Q: The target is a cyclophilin-like domain-containing protein from Erysipelotrichaceae.

Target sequence: MKIKISDTRGNDVTCTLNESEAAHALERMLPLKTSLSDYASNEKGFMPPKKINVFGAPLANGGTEVLAYYRPWNVVMLIYGGYSEYDELYELGMPVAGQGQIRNMKGEVLIEEIY

Starting minibinder: SEEEEIEARQKAHIEIHIKAAKSIEEIAKKKGKSDDEAQEAIKEIRLAGRDPELSPEEYEEKAKSIVKEFAQ

Backbone model:
């Protein structure tokens, strides 16, 4: 199952969601209009309208990029440009298109389910 | 309420982290430090904020200390 994150500046990122209940919980909140903030130079994120239950969700193991949930802050993070595993970062899915646009995304985004 | 206090602390920690991470990235750019070095310092700051007993003021002092060490 796929989602699209789009800003008002023509940037679009497509992510696949994994089969975890945490990923399904995010899917059930869509479509979502929210604000994307910078948490670090490689981390964009937004707070979901509801906290996500992470029971059974896989940890994000480090890599180039990930769509993840950082439970301590209640933030869904779109991480790009390399990251290492850190505690309580749960993988929800992966960017599969538009990865090069993530660094340019800012402000209001629409998050929606796509086929 | 207890939930409101927890949420306020969480917001304060996030704001402290974002400010400190920006400082690390600016220092790395100015001094020619690698992206890997900057990411490790930012990770250290994030992990320091995981202590449940840490006040926002105490977290800010730890974060500033890490930034200061990185700047050396």

A: Every structure and outcome here is a computed prediction, untested by experiment.

Q: The first trial puts lysine in place of the binder's Arg50, in helix 2. How does it compare with the parent, the best design so far?

A: It ranks about the same and is not kept. Arginine forms salt bridges with the target's Asp87 and Glu88 and packs against Pro72. Lysine holds only the Asp87 bridge, which may be enough.

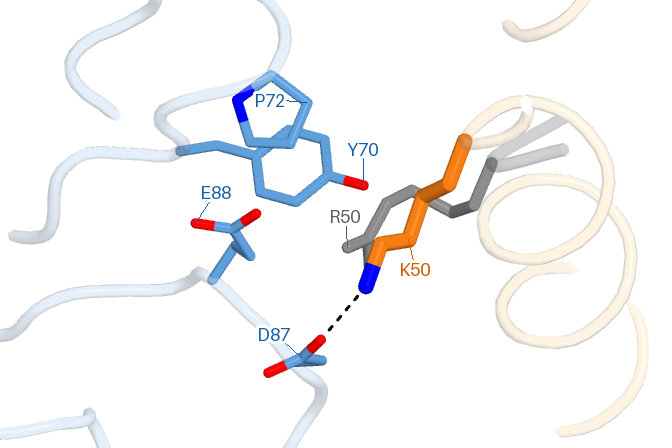
Lysine in place of Arg50 near the target's Asp87 and Glu88, with the old side chain gray, the new one orange and target residues blue. In every panel, a dashed line is a polar contact in that particular model; the discussion ignores those that don't recur across predictions.

Q: What about arginine in place of Gln10, in helix 1?

A: The ranking hardly moves, so the parent stays. Both side chains lie against the target's Trp73, and the hydrogen bond simply shifts from Pro72's backbone to Trp73's.

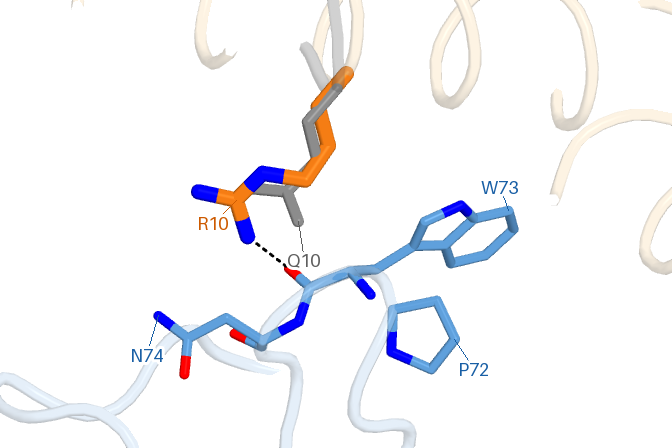
Arginine in place of Gln10, beside the target's Pro72 and Trp73.

Q: And arginine in place of Gln10 together with histidine in place of Arg46, in helix 2?

A: That ranks worse, with no reliable placement of the binder. Arg46 pairs with the target's Glu43 and rests against Tyr70, Trp73 and Tyr86. Since Arg10 alone is tolerated, the likely cause is histidine, which is shorter and mostly uncharged.

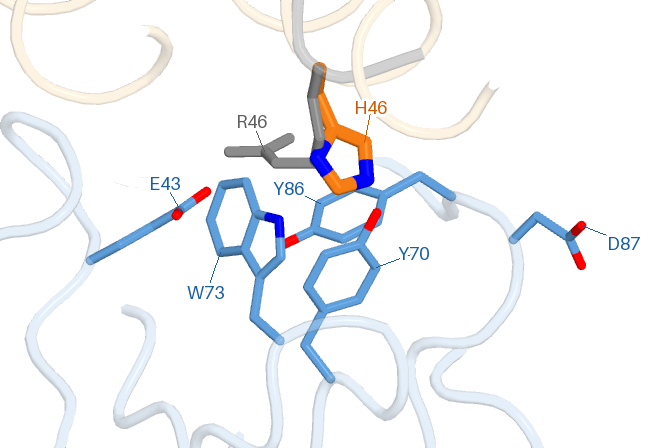
Histidine in place of Arg46, drawn on the parent's pose near the target's Glu43 and Tyr70.

Q: How about alanine in place of Gln10 with histidine in place of Ile14, both in helix 1?

A: The pair ranks worse, and the binding mode becomes uncertain. Alanine cannot make glutamine's hydrogen bond, while histidine brings polarity where isoleucine touches the target's Tyr39 and Trp73. Either could be responsible.

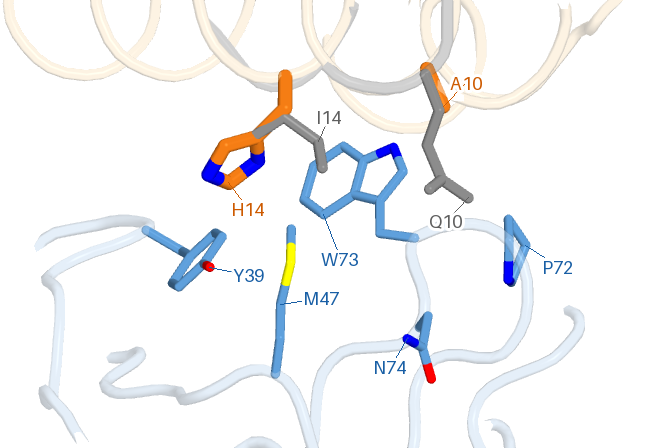
Alanine in place of Gln10 and histidine in place of Ile14, drawn on the parent's pose near the target's Tyr39 and Trp73.

Q: What does phenylalanine in place of Arg46 do?

A: It ranks worse, without a dependable pose. A ring might seem to suit the target's aromatic residues here, but it cannot form the salt bridge to Glu43.

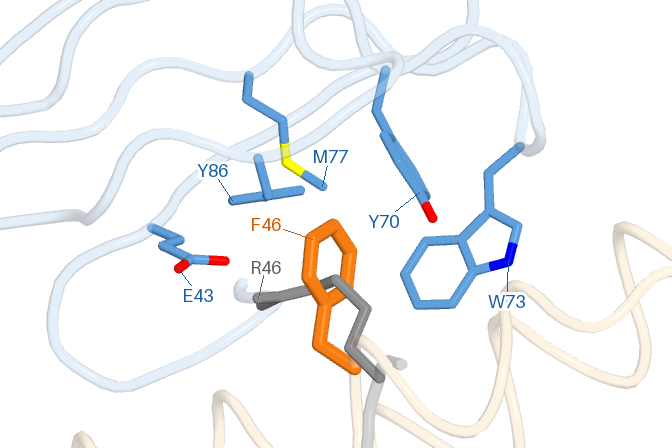
Phenylalanine in place of Arg46, near the target's Glu43, Tyr70 and Tyr86.

Q: And phenylalanine in place of His17, in helix 1?

A: This ranks far better and becomes the parent. Histidine touches only the target's Trp73, whereas phenylalanine reaches Tyr39 too, so a larger, nonpolar ring probably covers this aromatic patch more fully. Elsewhere, the binder's Lys11 meets the target's Met47 and the backbone of Gly49 hydrogen-bonds to Trp73, though Arg50 lets go of Glu88.

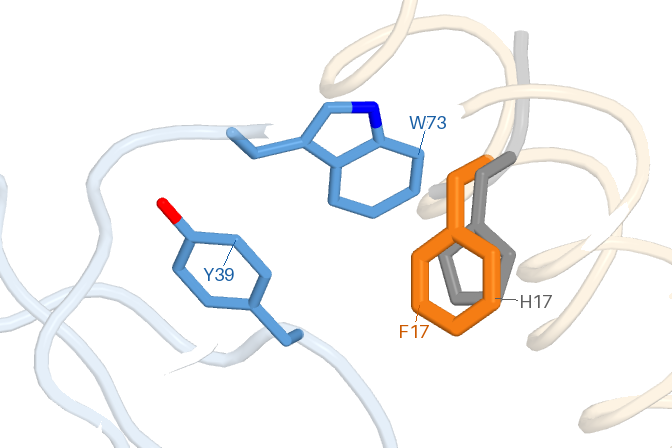
Phenylalanine in place of His17, with the target's Tyr39 and Trp73.

Q: How does isoleucine in place of Glu25, in helix 1, fare?

A: It ranks worse. Glutamate hydrogen-bonds to both the backbone and side chain of the target's Ser41. Isoleucine only leans on Ala40 and Ser41, apparently a poor substitute for those bonds.

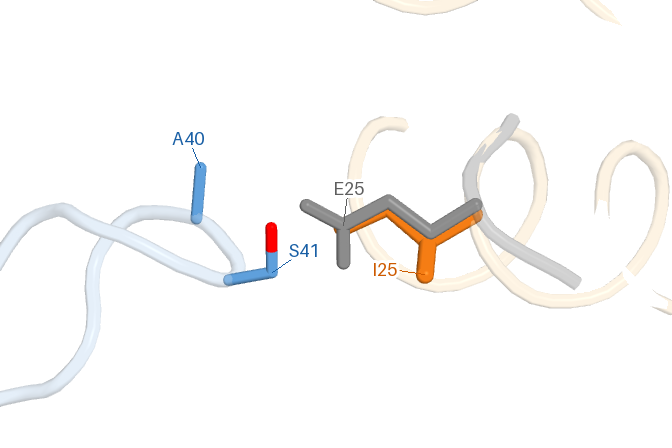
Isoleucine in place of Glu25, beside the target's Ala40 and Ser41.

Q: What of methionine in place of Lys43 plus valine in place of Arg46, both in helix 2?

A: Together they rank far worse, leaving no trustworthy pose. Methionine cannot reproduce lysine's hydrogen bond to the backbone of the target's Glu85, and valine lacks the reach and charge to pair with Glu43. Their separate effects are unknown.

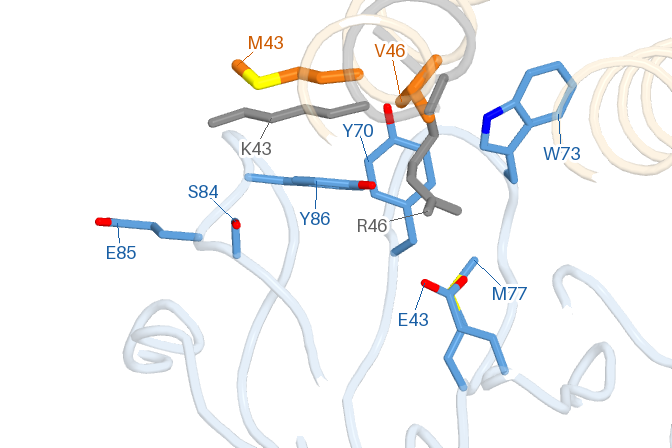
Methionine in place of Lys43 and valine in place of Arg46, near the target's Glu43, Glu85 and Tyr86.

Q: What happens with tyrosine in place of Ile14?

A: The design ranks far worse and cannot be placed with confidence. Isoleucine sits against the target's Tyr39 and Trp73, close to the binder's Phe17, and there may be no room for another ring.

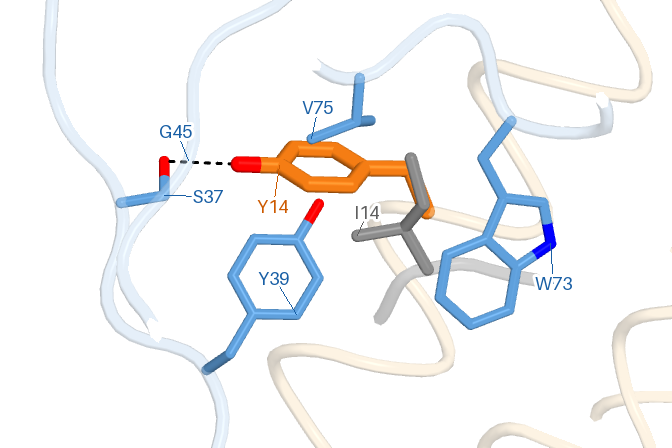
Tyrosine in place of Ile14, near the target's Tyr39 and Trp73.

Q: And methionine in place of Ile18, in helix 1?

A: It ranks level with the parent and is not kept. Either hydrophobic side chain contacts the target's Tyr39, suggesting some freedom of shape here.

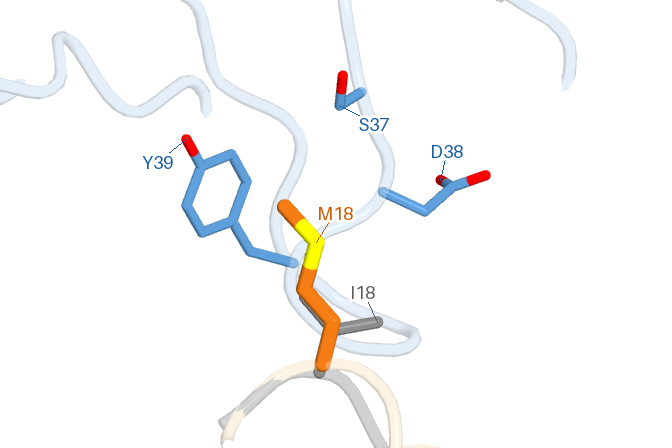
Methionine in place of Ile18, beside the target's Tyr39.

Q: How about glutamine in place of Glu25?

A: It ranks worse. Glutamine still bonds to the side chain of the target's Ser41 but loses the backbone bond, perhaps because a carboxylate is the better acceptor. The binder's Lys11 and Gly49 also lose their contacts with Met47 and Trp73.

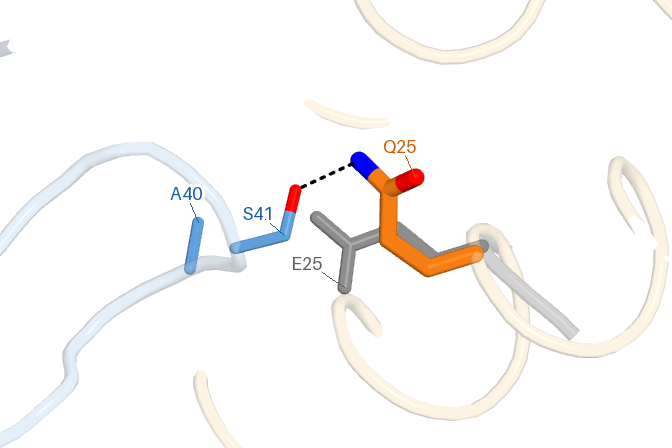
Glutamine in place of Glu25, with the target's Ala40 and Ser41.

Q: What does glutamate in place of Gln39, in helix 2, bring?

A: A design that ranks worse. Glutamine only grazes the target's Asn42, while glutamate hydrogen-bonds to the backbone and side chain of Ser84, so the contacts do not explain the drop. Negative charge may be unwelcome near the target's acidic residues.

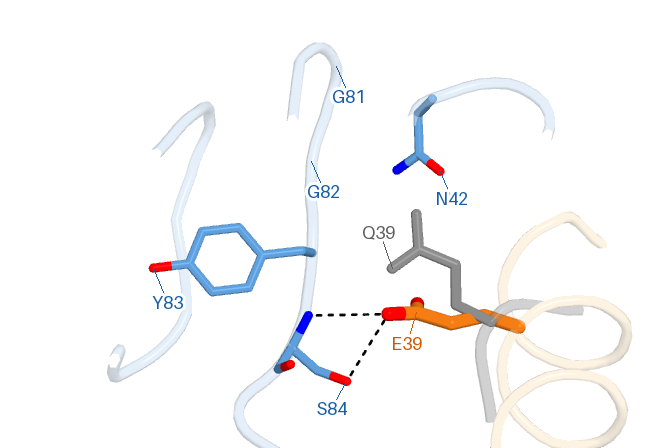
Glutamate in place of Gln39, near the target's Asn42 and Ser84.

Q: And phenylalanine in place of Gly49, in helix 2?

A: That ranks far worse. The ring touches the target's Pro72 and Trp73, but glycine's backbone hydrogen bond to Trp73 disappears, as does the packing of the binder's Gln10 there. The added bulk probably obstructs a close approach.

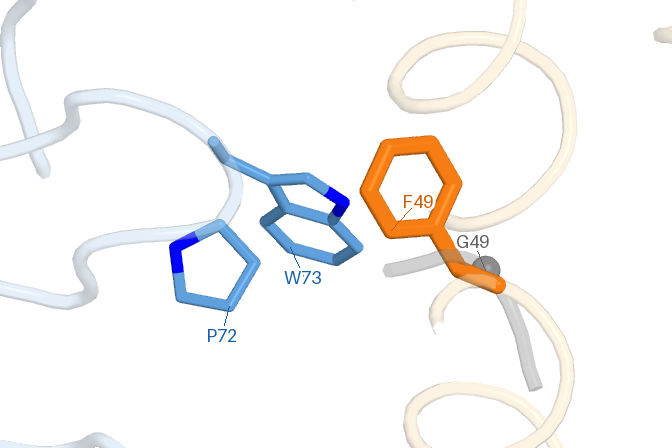
Phenylalanine in place of Gly49, beside the target's Pro72 and Trp73.

Q: What about leucine in place of Ile14 along with lysine in place of Arg50?

A: The combination ranks better, and both mutations pass into the new parent. Leucine keeps the contacts with the target's Tyr39 and Trp73, lysine keeps Pro72 and the Asp87 salt bridge, and the binder's Tyr59, in helix 3, now reaches Trp73. Lysine alone made little difference in the starting design, which hints at leucine, but this trial cannot separate them.

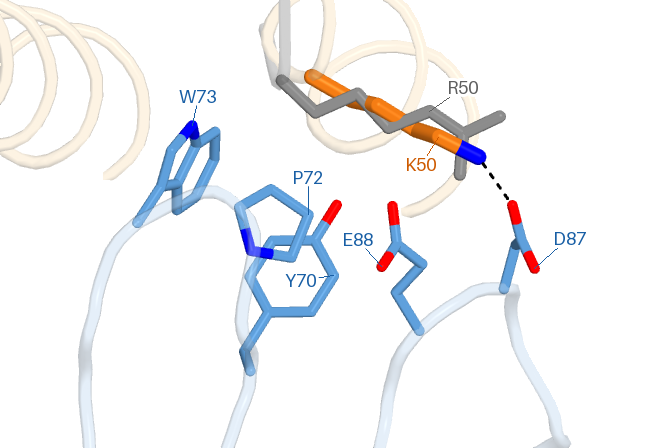
Lysine in place of Arg50, near the target's Pro72, Asp87 and Glu88.

Q: Then leucine in place of Lys50?

A: It ranks far worse. Leucine still meets the target's Pro72, but the Asp87 salt bridge is gone, and the binder's Gly49 and Tyr59 lose Trp73. With both arginine and lysine tolerated, positive charge seems to be what matters.

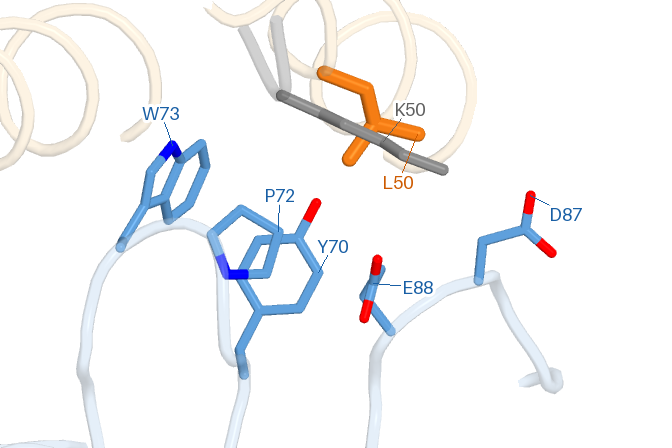
Leucine in place of Lys50, near the target's Pro72 and Asp87.

Q: And leucine in place of Arg46?

A: This ranks far worse, with no convincing pose. Leucine can supply neither the salt bridge to the target's Glu43 nor the hydrogen bond that arginine makes to Tyr86 in this parent. Hydrophobic contact alone appears insufficient.

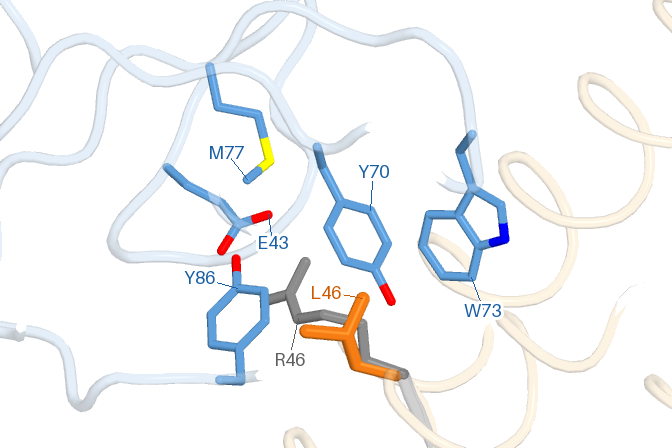
Leucine in place of Arg46, drawn on the parent's pose near the target's Glu43 and Tyr86.

Q: How does valine in place of Pro52, in a binder loop, do?

A: It ranks better and is carried forward. Proline has no consistent contact, and valine only brushes the target's Pro72 and Trp73. The benefit may be indirect, through a change in the loop: the binder's Gln39 now hydrogen-bonds to Asn42, and Lys50 rests against Glu88.

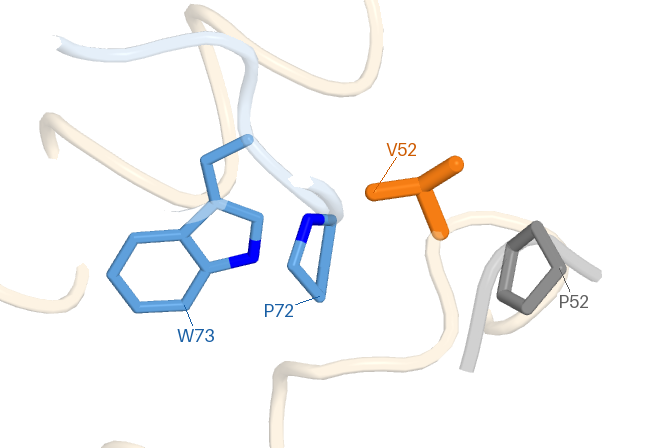
Valine in place of Pro52, near the target's Pro72 and Trp73.

Q: What about glutamine in place of Leu14 with arginine in place of Glu25?

A: They rank worse. Glutamine hydrogen-bonds to the target's Tyr39 and the Trp73 backbone, and touches Met47 and Val75, though burying a polar group can be costly. Arginine loses the hydrogen bonds to Ser41, while the binder's Gln39 and Arg46 lose theirs to Asn42 and Tyr86. Earlier results at position 25 make arginine a suspect, but neither mutation is isolated.

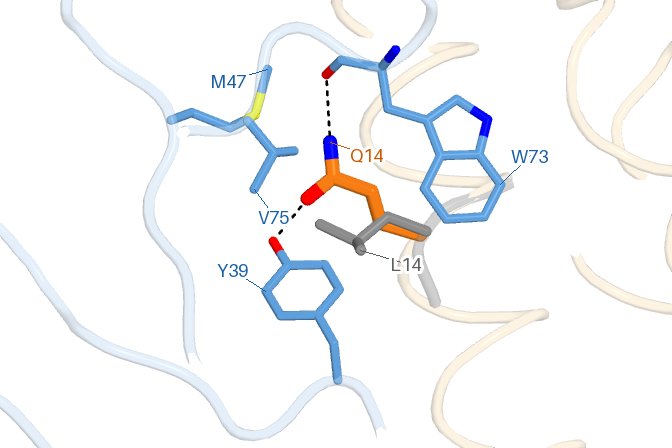
Glutamine in place of Leu14, among the target's Tyr39, Met47, Trp73 and Val75.

Q: Which design is best overall?

A: The one carrying Leu14, Phe17, Lys50 and Val52, which ranks far better than the start and has a confidently predicted interface.

Final sequence: SEEEEIEARQKAHLEIFIKAAKSIEEIAKKKGKSDDEAQEAIKEIRLAGKDVELSPEEYEEKAKSIVKEFAQ

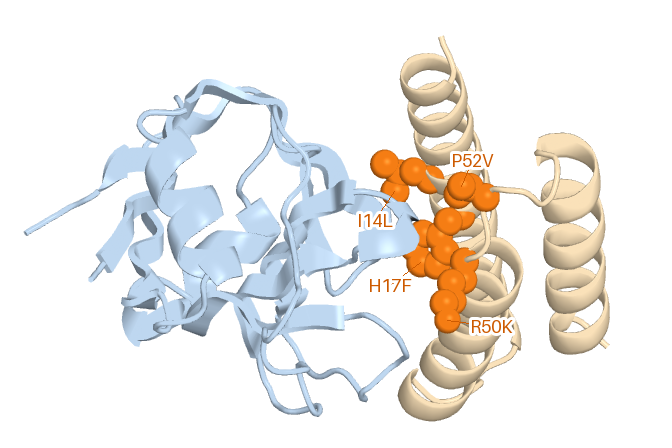
The final complex, with the target pale blue, the binder pale orange and side chains that differ from the start as orange spheres.

Q: What does this target want from a binder?

A: The predictions favor nonpolar cover for the target's Tyr39 and Trp73: phenylalanine at binder position 17, a medium aliphatic residue such as leucine at 14, and isoleucine or methionine at 18. Glycine at 49 appears to let helix 2 come close to Trp73, and valine is preferred to proline at 52.

Around that patch, they favor arginine at 46 for the target's Glu43 and nearby rings, lysine or arginine at 50 for Asp87, and glutamate at 25 for Ser41. Glutamine or arginine at 10 can bond to the target's backbone.

They disfavor bulky rings at binder positions 14 and 49, loss of positive charge at 46 or 50, replacing Glu25, and glutamate at 39. Extra contacts alone do not guarantee a better ranking.